Biochemist: The target is a bacterial cupin domain-containing protein: MNTDLGGDPPCWAYLVDDDPTPWGSGDVGQVVAVDLGATDTRGRSGVVWSLPHGGDLDVNLVHLRPNDSIGAHVNNDVDVVISVFAGRGQVSINGTSHDLRSEVLVVVPKGARREIGAGADGITYLSIHRQRQPLGVGVCPNQSDDR

The starting minibinder is: SELKKKVIEILEKVVDQLPEKNKKLIKELIKGIKKSDSDNVDKDSIVVEINGYFYKLIIDKNDVVLIKEIQ

Predicted structure:
Amino acid sequence: MNTDLGGDPPCWAYLVDDDPTPWGSGDVGQVVAVDLGATDTRGRSGVVWSLPHGGDLDVNLVHLRPNDSIGAHVNNDVDVVISVFAGRGQVSINGTSHDLRSEVLVVVPKGARREIGAGADGITYLSIHRQRQPLGVGVCPNQSDDR
Amino acid sequence: SELKKKVIEILEKVVDQLPEKNKKLIKELIKGIKKSDSDNVDKDSIVVEINGYFYKLIIDKNDVVLIKEIQ
Repeated sequence: MNTDLGGDPPCWAYLVDDDPTPWGSGDVGQVVAVDLGATDTRGRSGVVWSLPHGGDLDVNLVHLRPNDSIGAHVNNDVDVVISVFAGRGQVSINGTSHDLRSEVLVVVPKGARREIGAGADGITYLSIHRQRQPLGVGVCPNQSDDR
Repeated sequence: SELKKKVIEILEKVVDQLPEKNKKLIKELIKGIKKSDSDNVDKDSIVVEINGYFYKLIIDKNDVVLIKEIQ
């Protein structure tokens, strides 16, 4: 379905569809050394630590509570390295199950359907990939600048 | 939290103007953020779960909410 809105739209939400931009709170090029064992995983499932600099990599330490999961999804943009830090679980990649446990590393290629589940003791893993194109939502700057 | 309030304000201001495919996701994110009181991963980002999918949200310097699905 094609909706033609004409040539005079208001300043409104836009999608970032260019190359991935760095995001995060850190400076590009800064050395980061972190003791991941000191991270607090007592809370909910989710991201418990993120690489703070805005360079080429997106690194997240993900914790899933016992028997929690991330539902099946596809990422067409990046390959993803999953490196298990603690606990156990499984990842289904295009229908094939792979055990996730300490010292296991799995590479999920772009375009593969994946689903990650934590075992009875939960799992904590690093998710590592190059920066991705985010969805950007906001109001365009309301300035006289004509860019 | 202050970050959550600002994110909700930005998203609600523009959600009805978004393309239909994005509108659904953003409405679900708004609901998820409102339902959760203290789900921040850190002080600069929000993590929201929607039906077993996790999203990380930040605000850039131009008050644009940047959204990525967690892998």

Where do they meet?

Structural biologist: The binder's third strand pairs with target L135 and V137, while its second strand reaches target W23 and the stretch from I70 to H73. All structures and binding effects here are calculated, with no measurement behind them.

Biochemist: With that design as the reference, take binder replacements S to L at position 36, L to F at 66, I to T at 67 and Q to H at 71. S36 has no steady contact, L66 touches target W23 and P134, I67 pairs with target L135, and Q71 meets target N75, V80 and H129. What happens to binding?

Structural biologist: Predicted binding drops sharply. The mutant has no reliable pose, so I cannot single out a cause.

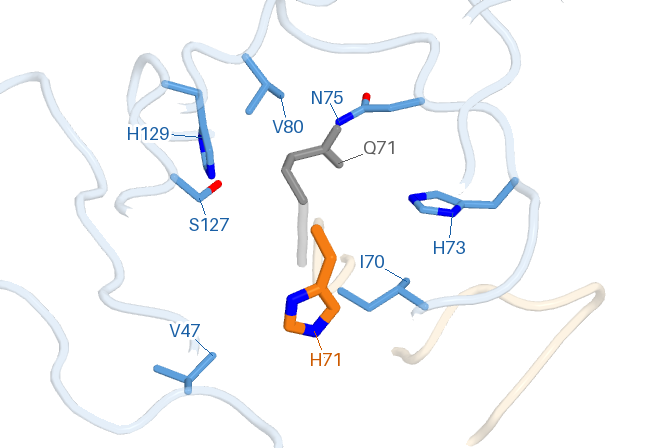
Q to H at position 71 near target N75, V80 and H129, with the old side chain gray, the new orange and target residues blue. Dashes in these pictures mark polar contacts in a single prediction; a bond that most other predictions lack is treated as absent in the text.

Biochemist: Next, K to R at position 56, D to E at 63, L to V at 66 and K to R at 68. K56, L66 and K68 all touch target W23, K68 salt-bridges to target D58, and D63 grazes target V137. More or less avid binding?

Structural biologist: Far less avid, by prediction. Each replacement is conservative, yet together they leave the docking uncertain.

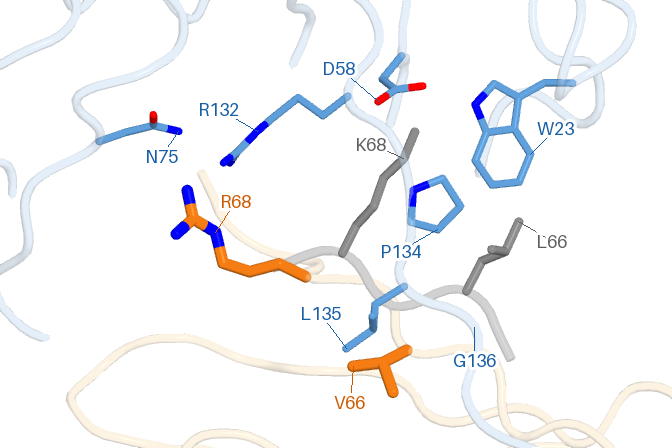
K to R at position 68 and L to V at 66, with target W23, D58 and P134.

Biochemist: Consider P to K at position 19, G to N at 52, Y to P at 53 and I to V at 70. P19 skims target W12, G52 skims target G71, Y53 hydrogen-bonds to target A72 and rests on H73, and I70 touches target V47. Harmful or helpful?

Structural biologist: Harmful, the predictions suggest. N52 bonds to the backbone of target G71, but P53 hardly reaches target H73. Losing the tyrosine's ring and hydroxyl may outweigh that gain.

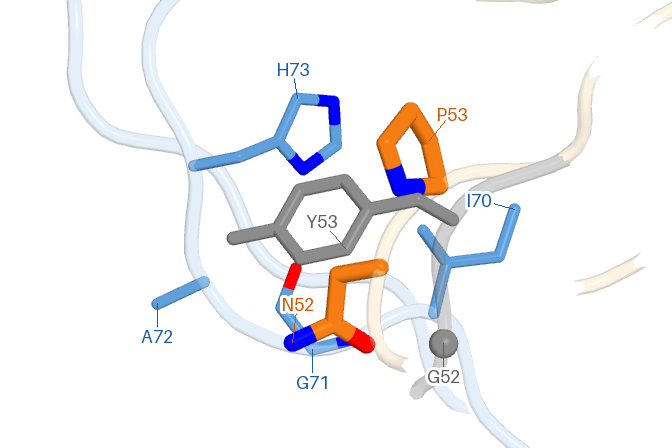
G to N at position 52 and Y to P at 53 near target G71 and H73, with the old binder overlaid on the new pose.

Biochemist: Take I to V at position 10, K to R at 13, I to V at 26 and V to A at 41. I10 and K13 brush the target around G138, I26 touches target V137, and V41 touches target V47. How does binding respond?

Structural biologist: Computed binding decreases. V26 only grazes target V137 and A41 loses contact, so the shorter side chains probably leave hydrophobic surface uncovered.

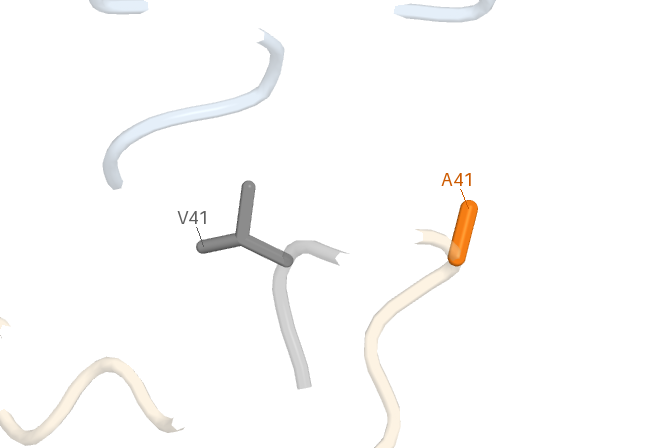
V to A at position 41, with the old binder overlaid on the new pose and no target residue near enough to draw.

Biochemist: Now L to V at position 66, which lies against target W23 and P134, and E to I at 69, which has a backbone bond to target R132. Tighter or looser than the reference?

Structural biologist: Looser, as modelled. I69 touches target N60, V66 pairs with target L135, and binder V64 takes over from V65 in pairing with target V137. The strand seems to slip into a less favorable register.

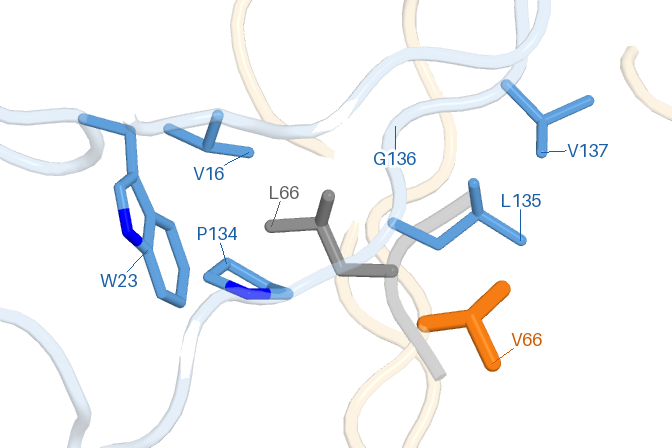
L to V at position 66, with target W23, P134 and L135.

Biochemist: Do N to S at position 22 and V to Y at 41 hurt or help? The originals touch target L15 and V47, respectively.

Structural biologist: They are predicted to hurt. Y41 bonds to the backbone of target T41 and spreads across R42, V47 and V48, while S22 only skims target W12. The lost L15 contact may matter, but the contacts give no clear explanation.

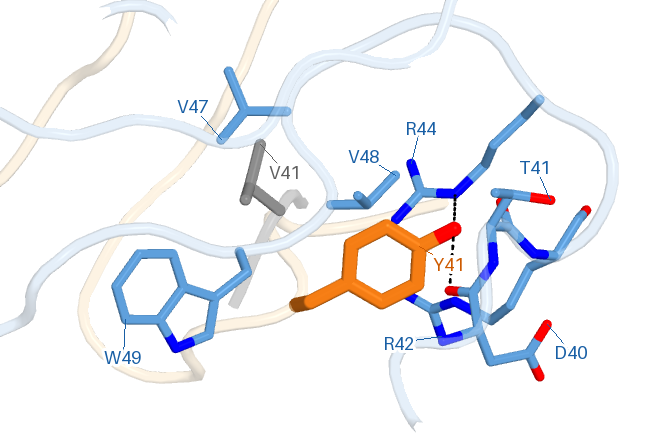
V to Y at position 41, with target T41, R42, V47 and V48.

Biochemist: Suppose S to G at position 38, D to K at 39, L to V at 66 and I to L at 67. S38 hydrogen-bonds to target R44 and D39 salt-bridges to it, while L66 and I67 lie along target P134 and L135. What becomes of binding?

Structural biologist: It falls steeply in the prediction, with no trustworthy pose. Lysine could repel target R44, and leucine favors strands less than isoleucine, but neither effect is isolated.

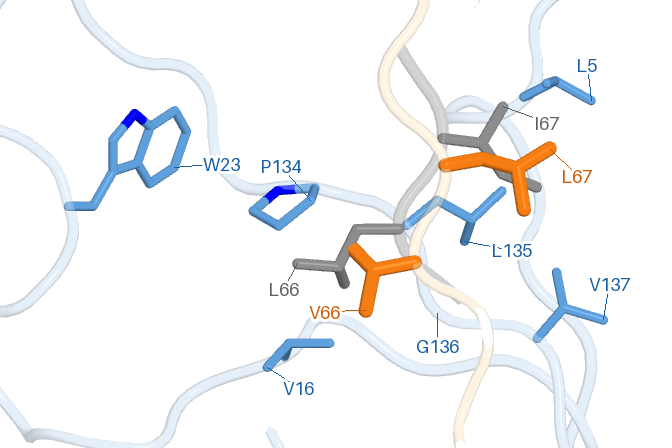
L to V at position 66 and I to L at 67, with target W23, P134 and L135.

Biochemist: Then L to V at position 11, V to F at 41, Y to K at 53 and L to F at 66. The originals touch target V137, V47, H73 and P134, respectively. More avid or less?

Structural biologist: Less avid, computationally. F41 extends to target W49 and F66 to target G136, but K53 lacks the bond to target A72, and binder V64 comes off target V137. Those losses may outweigh the added bulk.

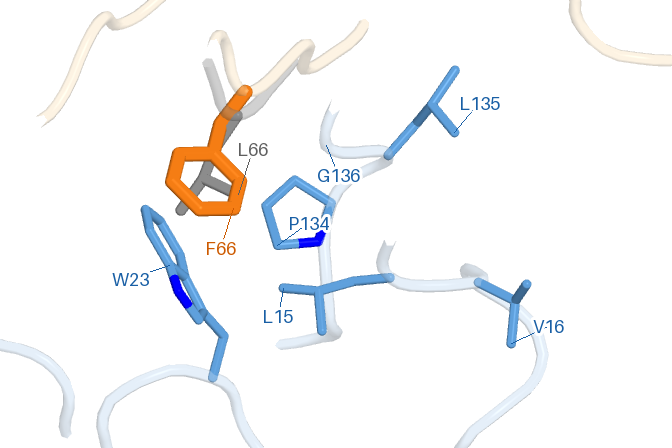
L to F at position 66, with target W23, P134 and G136.

Biochemist: What about I to K at position 26, G to Q at 52, D to E at 63 and L to I at 66? I26 rests on target V137 and L66 on target W23 and P134, while G52 and D63 make glancing contacts. Harmful or helpful?

Structural biologist: Very harmful, by prediction, and the binder has no convincing placement. A charge at hydrophobic position 26 is one possible cause.

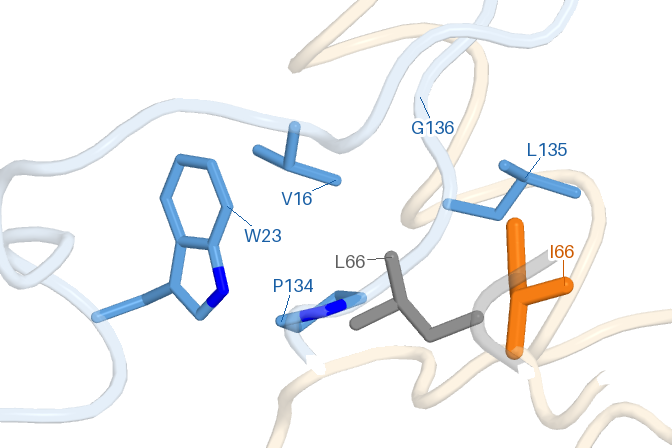
L to I at position 66, with target W23 and P134.

Biochemist: Take Y to V at position 53 and F to L at 54. Y53 engages target A72 and H73, and F54 covers target G46 and I70. What happens to binding?

Structural biologist: Modelled binding decreases greatly, and no dependable pose emerges. Smaller aliphatic groups probably cannot cover this patch as the rings do.

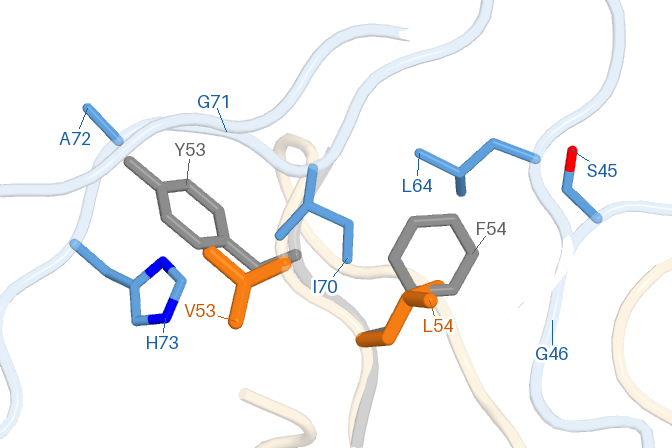
Y to V at position 53 and F to L at 54, with target G46, I70 and H73.

Biochemist: And L to V at position 18 with Y to F at 53? L18 touches target A13 and V137, and Y53 bonds to the backbone of target A72. Stronger or weaker?

Structural biologist: Weaker, the calculation says. F53 lies along target G71 to H73 without that bond, and V18 scarcely reaches target V137. The missing hydroxyl or the shorter side chain could be responsible.

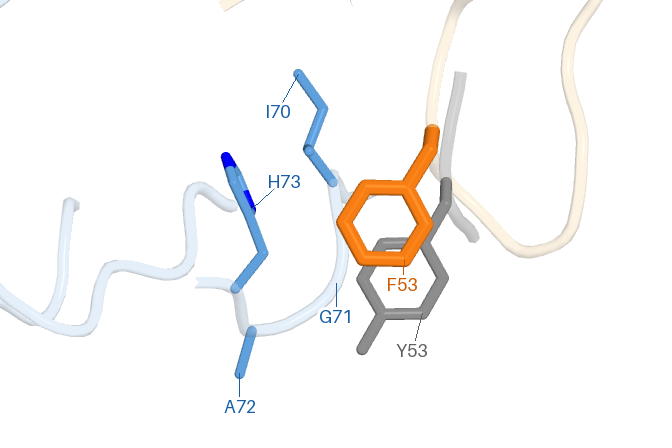
Y to F at position 53, with target G71, A72 and H73.

Biochemist: Are K to T at position 56 and Q to H at 71 damaging or beneficial? K56 rests on target W23, and Q71 on target N75, V80 and H129.

Structural biologist: Badly damaging, as predicted, with the pose unresolved. Both mutants with H71 behave this way, hinting that flexible glutamine fits better, though neither changes it alone.

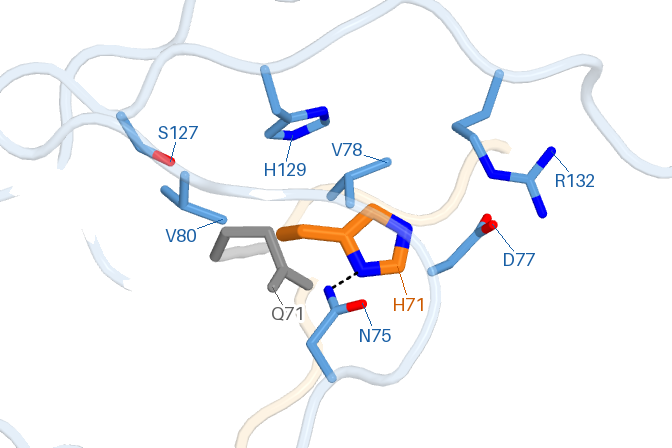
Q to H at position 71, with target N75, V80 and H129.

Biochemist: Next, K to R at position 68 and E to Q at 69. K68 salt-bridges to target D58, bonds to Q131 and touches W23 and P134. E69 has a backbone bond to target R132. How does binding respond?

Structural biologist: Predicted binding rises greatly, and this mutant becomes the reference. R68 lies against target Q131, R132 and P134, Q69 hydrogen-bonds to target V74 and R132, and binder K56 takes up the bridge to target D58. Unlike glutamate, glutamine's amide can donate to a backbone carbonyl, which may help. R68 also appears in an earlier, much poorer mutant, so its value may depend on its neighbors.

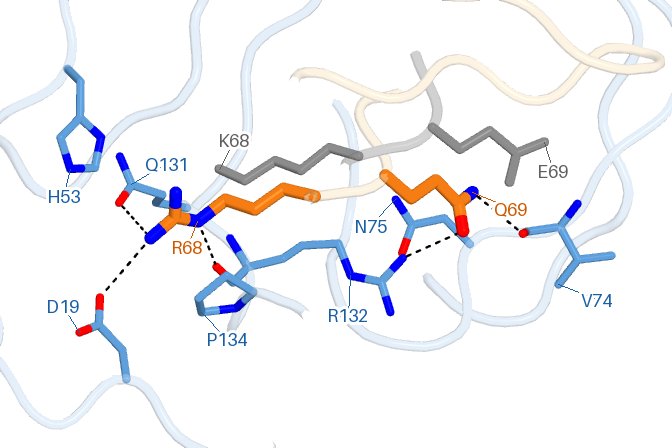
K to R at position 68 and E to Q at 69, with target V74, Q131, R132 and P134.

Biochemist: On that background, take N to H at position 22, D to E at 37, D to N at 39 and S to V at 45. N22 touches target L15, D39 now just brushes target R42, and the others have no steady partner. More or less avid?

Structural biologist: More avid, by prediction, so these carry forward into the new reference. H22 rests on target W12 and L135, and binder P19 settles onto W12, although Q69 loses some packing. E37, N39 and V45 make little or no contact, so histidine's ring is the likeliest contributor, though not an isolated one.

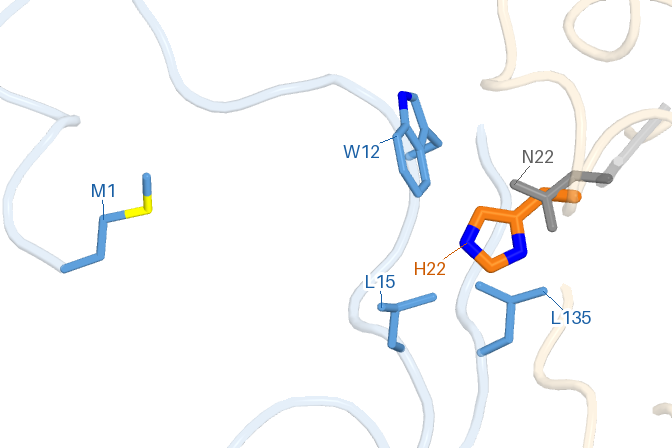
N to H at position 22, with target W12, L15 and L135.

Biochemist: Consider E to R at position 37, V to Q at 41, Y to H at 53 and D to N at 60. E37 skims target R44, V41 touches target V47 and W49, Y53 now engages target H73 and the V74 backbone, and D60 has no steady contact. Harmful or helpful?

Structural biologist: Harmful, as computed. The pose shifts, Q41 loses contact, and binder H53 and Q69 both lack the bonds to target V74. Polar glutamine probably suits the hydrophobic patch poorly, and histidine may be too short.

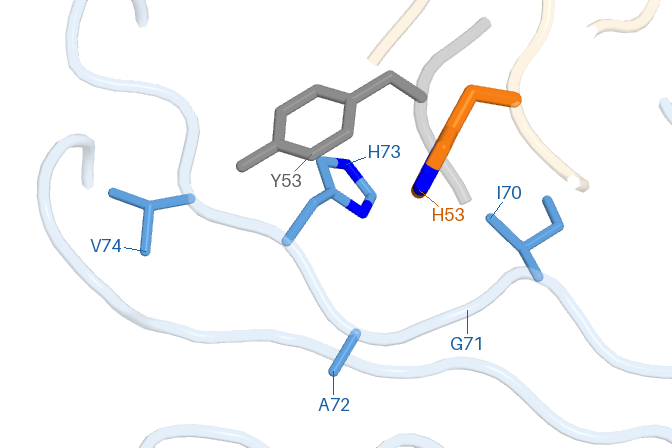
Y to H at position 53, with target G71, H73 and V74.

Biochemist: Now L to F at position 25, E to M at 49, L to N at 66 and R to K at 68. L25 has no steady partner, E49 grazes target I70, L66 touches target P134, and R68 bonds to the backbone of target R132. What happens to binding?

Structural biologist: Expected binding decreases. M49 gains packing on target I70, but K68 trades the R132 bond for target D58 and Q131, and binder I67 stops packing on target L135. The strand may be less well seated.

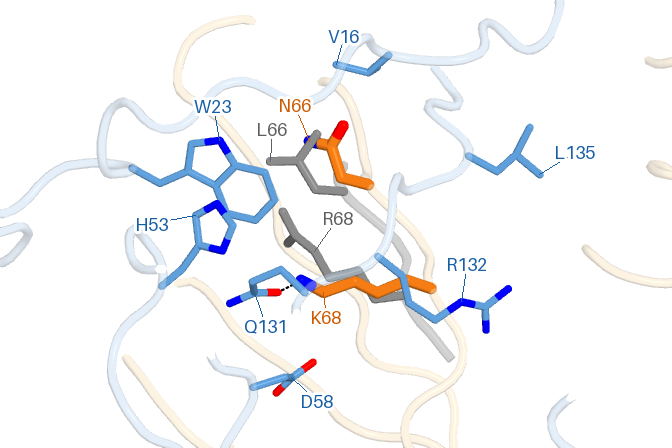
R to K at position 68 and L to N at 66, with target W23, D58, Q131 and R132.

Biochemist: Take K to E at position 21, which has no steady contact, and Y to H at 53, which engages target H73 and V74. Tighter or looser?

Structural biologist: Looser, in the prediction. H53 keeps touching target H73 but loses the V74 bond, and the bonds from binder G52 to target H73 and Q69 to target V74 go too. E21 still makes no steady contact, so losing tyrosine is the likelier cause.

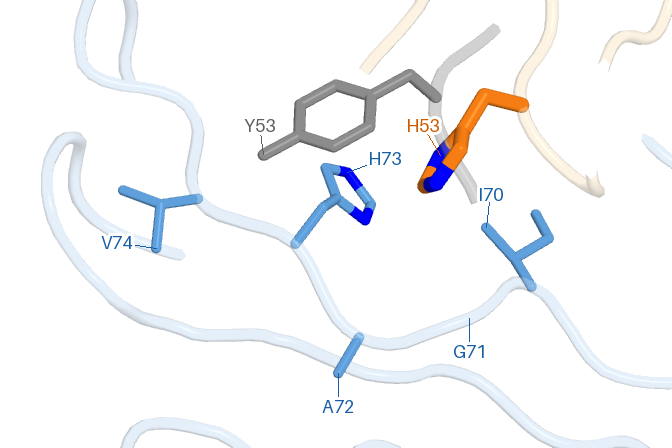
Y to H at position 53, with target H73 and V74.

Biochemist: Which design is best overall?

Structural biologist: The one carrying H22, E37, N39, V45, R68 and Q69. It is predicted to bind far better than the start, with a confidently modelled interface: SELKKKVIEILEKVVDQLPEKHKKLIKELIKGIKKSESNNVDKDVIVVEINGYFYKLIIDKNDVVLIRQIQ

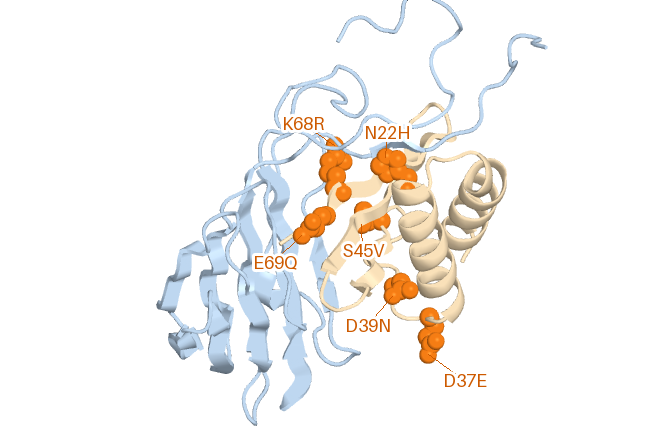
The final complex, with the target pale blue, the binder pale orange and side chains that differ from the start as orange spheres.

Biochemist: What does this target want from a binder?

Structural biologist: The predictions favor a hydrophobic strand whose V65 and I67 pair with target V137 and L135, with leucine between them against target P134. They favor R68 together with Q69, bonding to the backbones of target R132 and V74, then Q71 near target H129, while K56 balances target D58. Binder Y53 offers a ring for target H73 and a hydroxyl for the nearby backbone, and F54 covers target V47 and I70. At the edges, binder H22 suits target W12, and compact, hydrophobic V41 suits target V47 and W49.

They argue against shifting the strand's register, putting histidine at 71, or replacing V41, Y53 or L66, even with something that makes additional contacts. Since every mutant combines replacements, these single-position preferences remain inferences.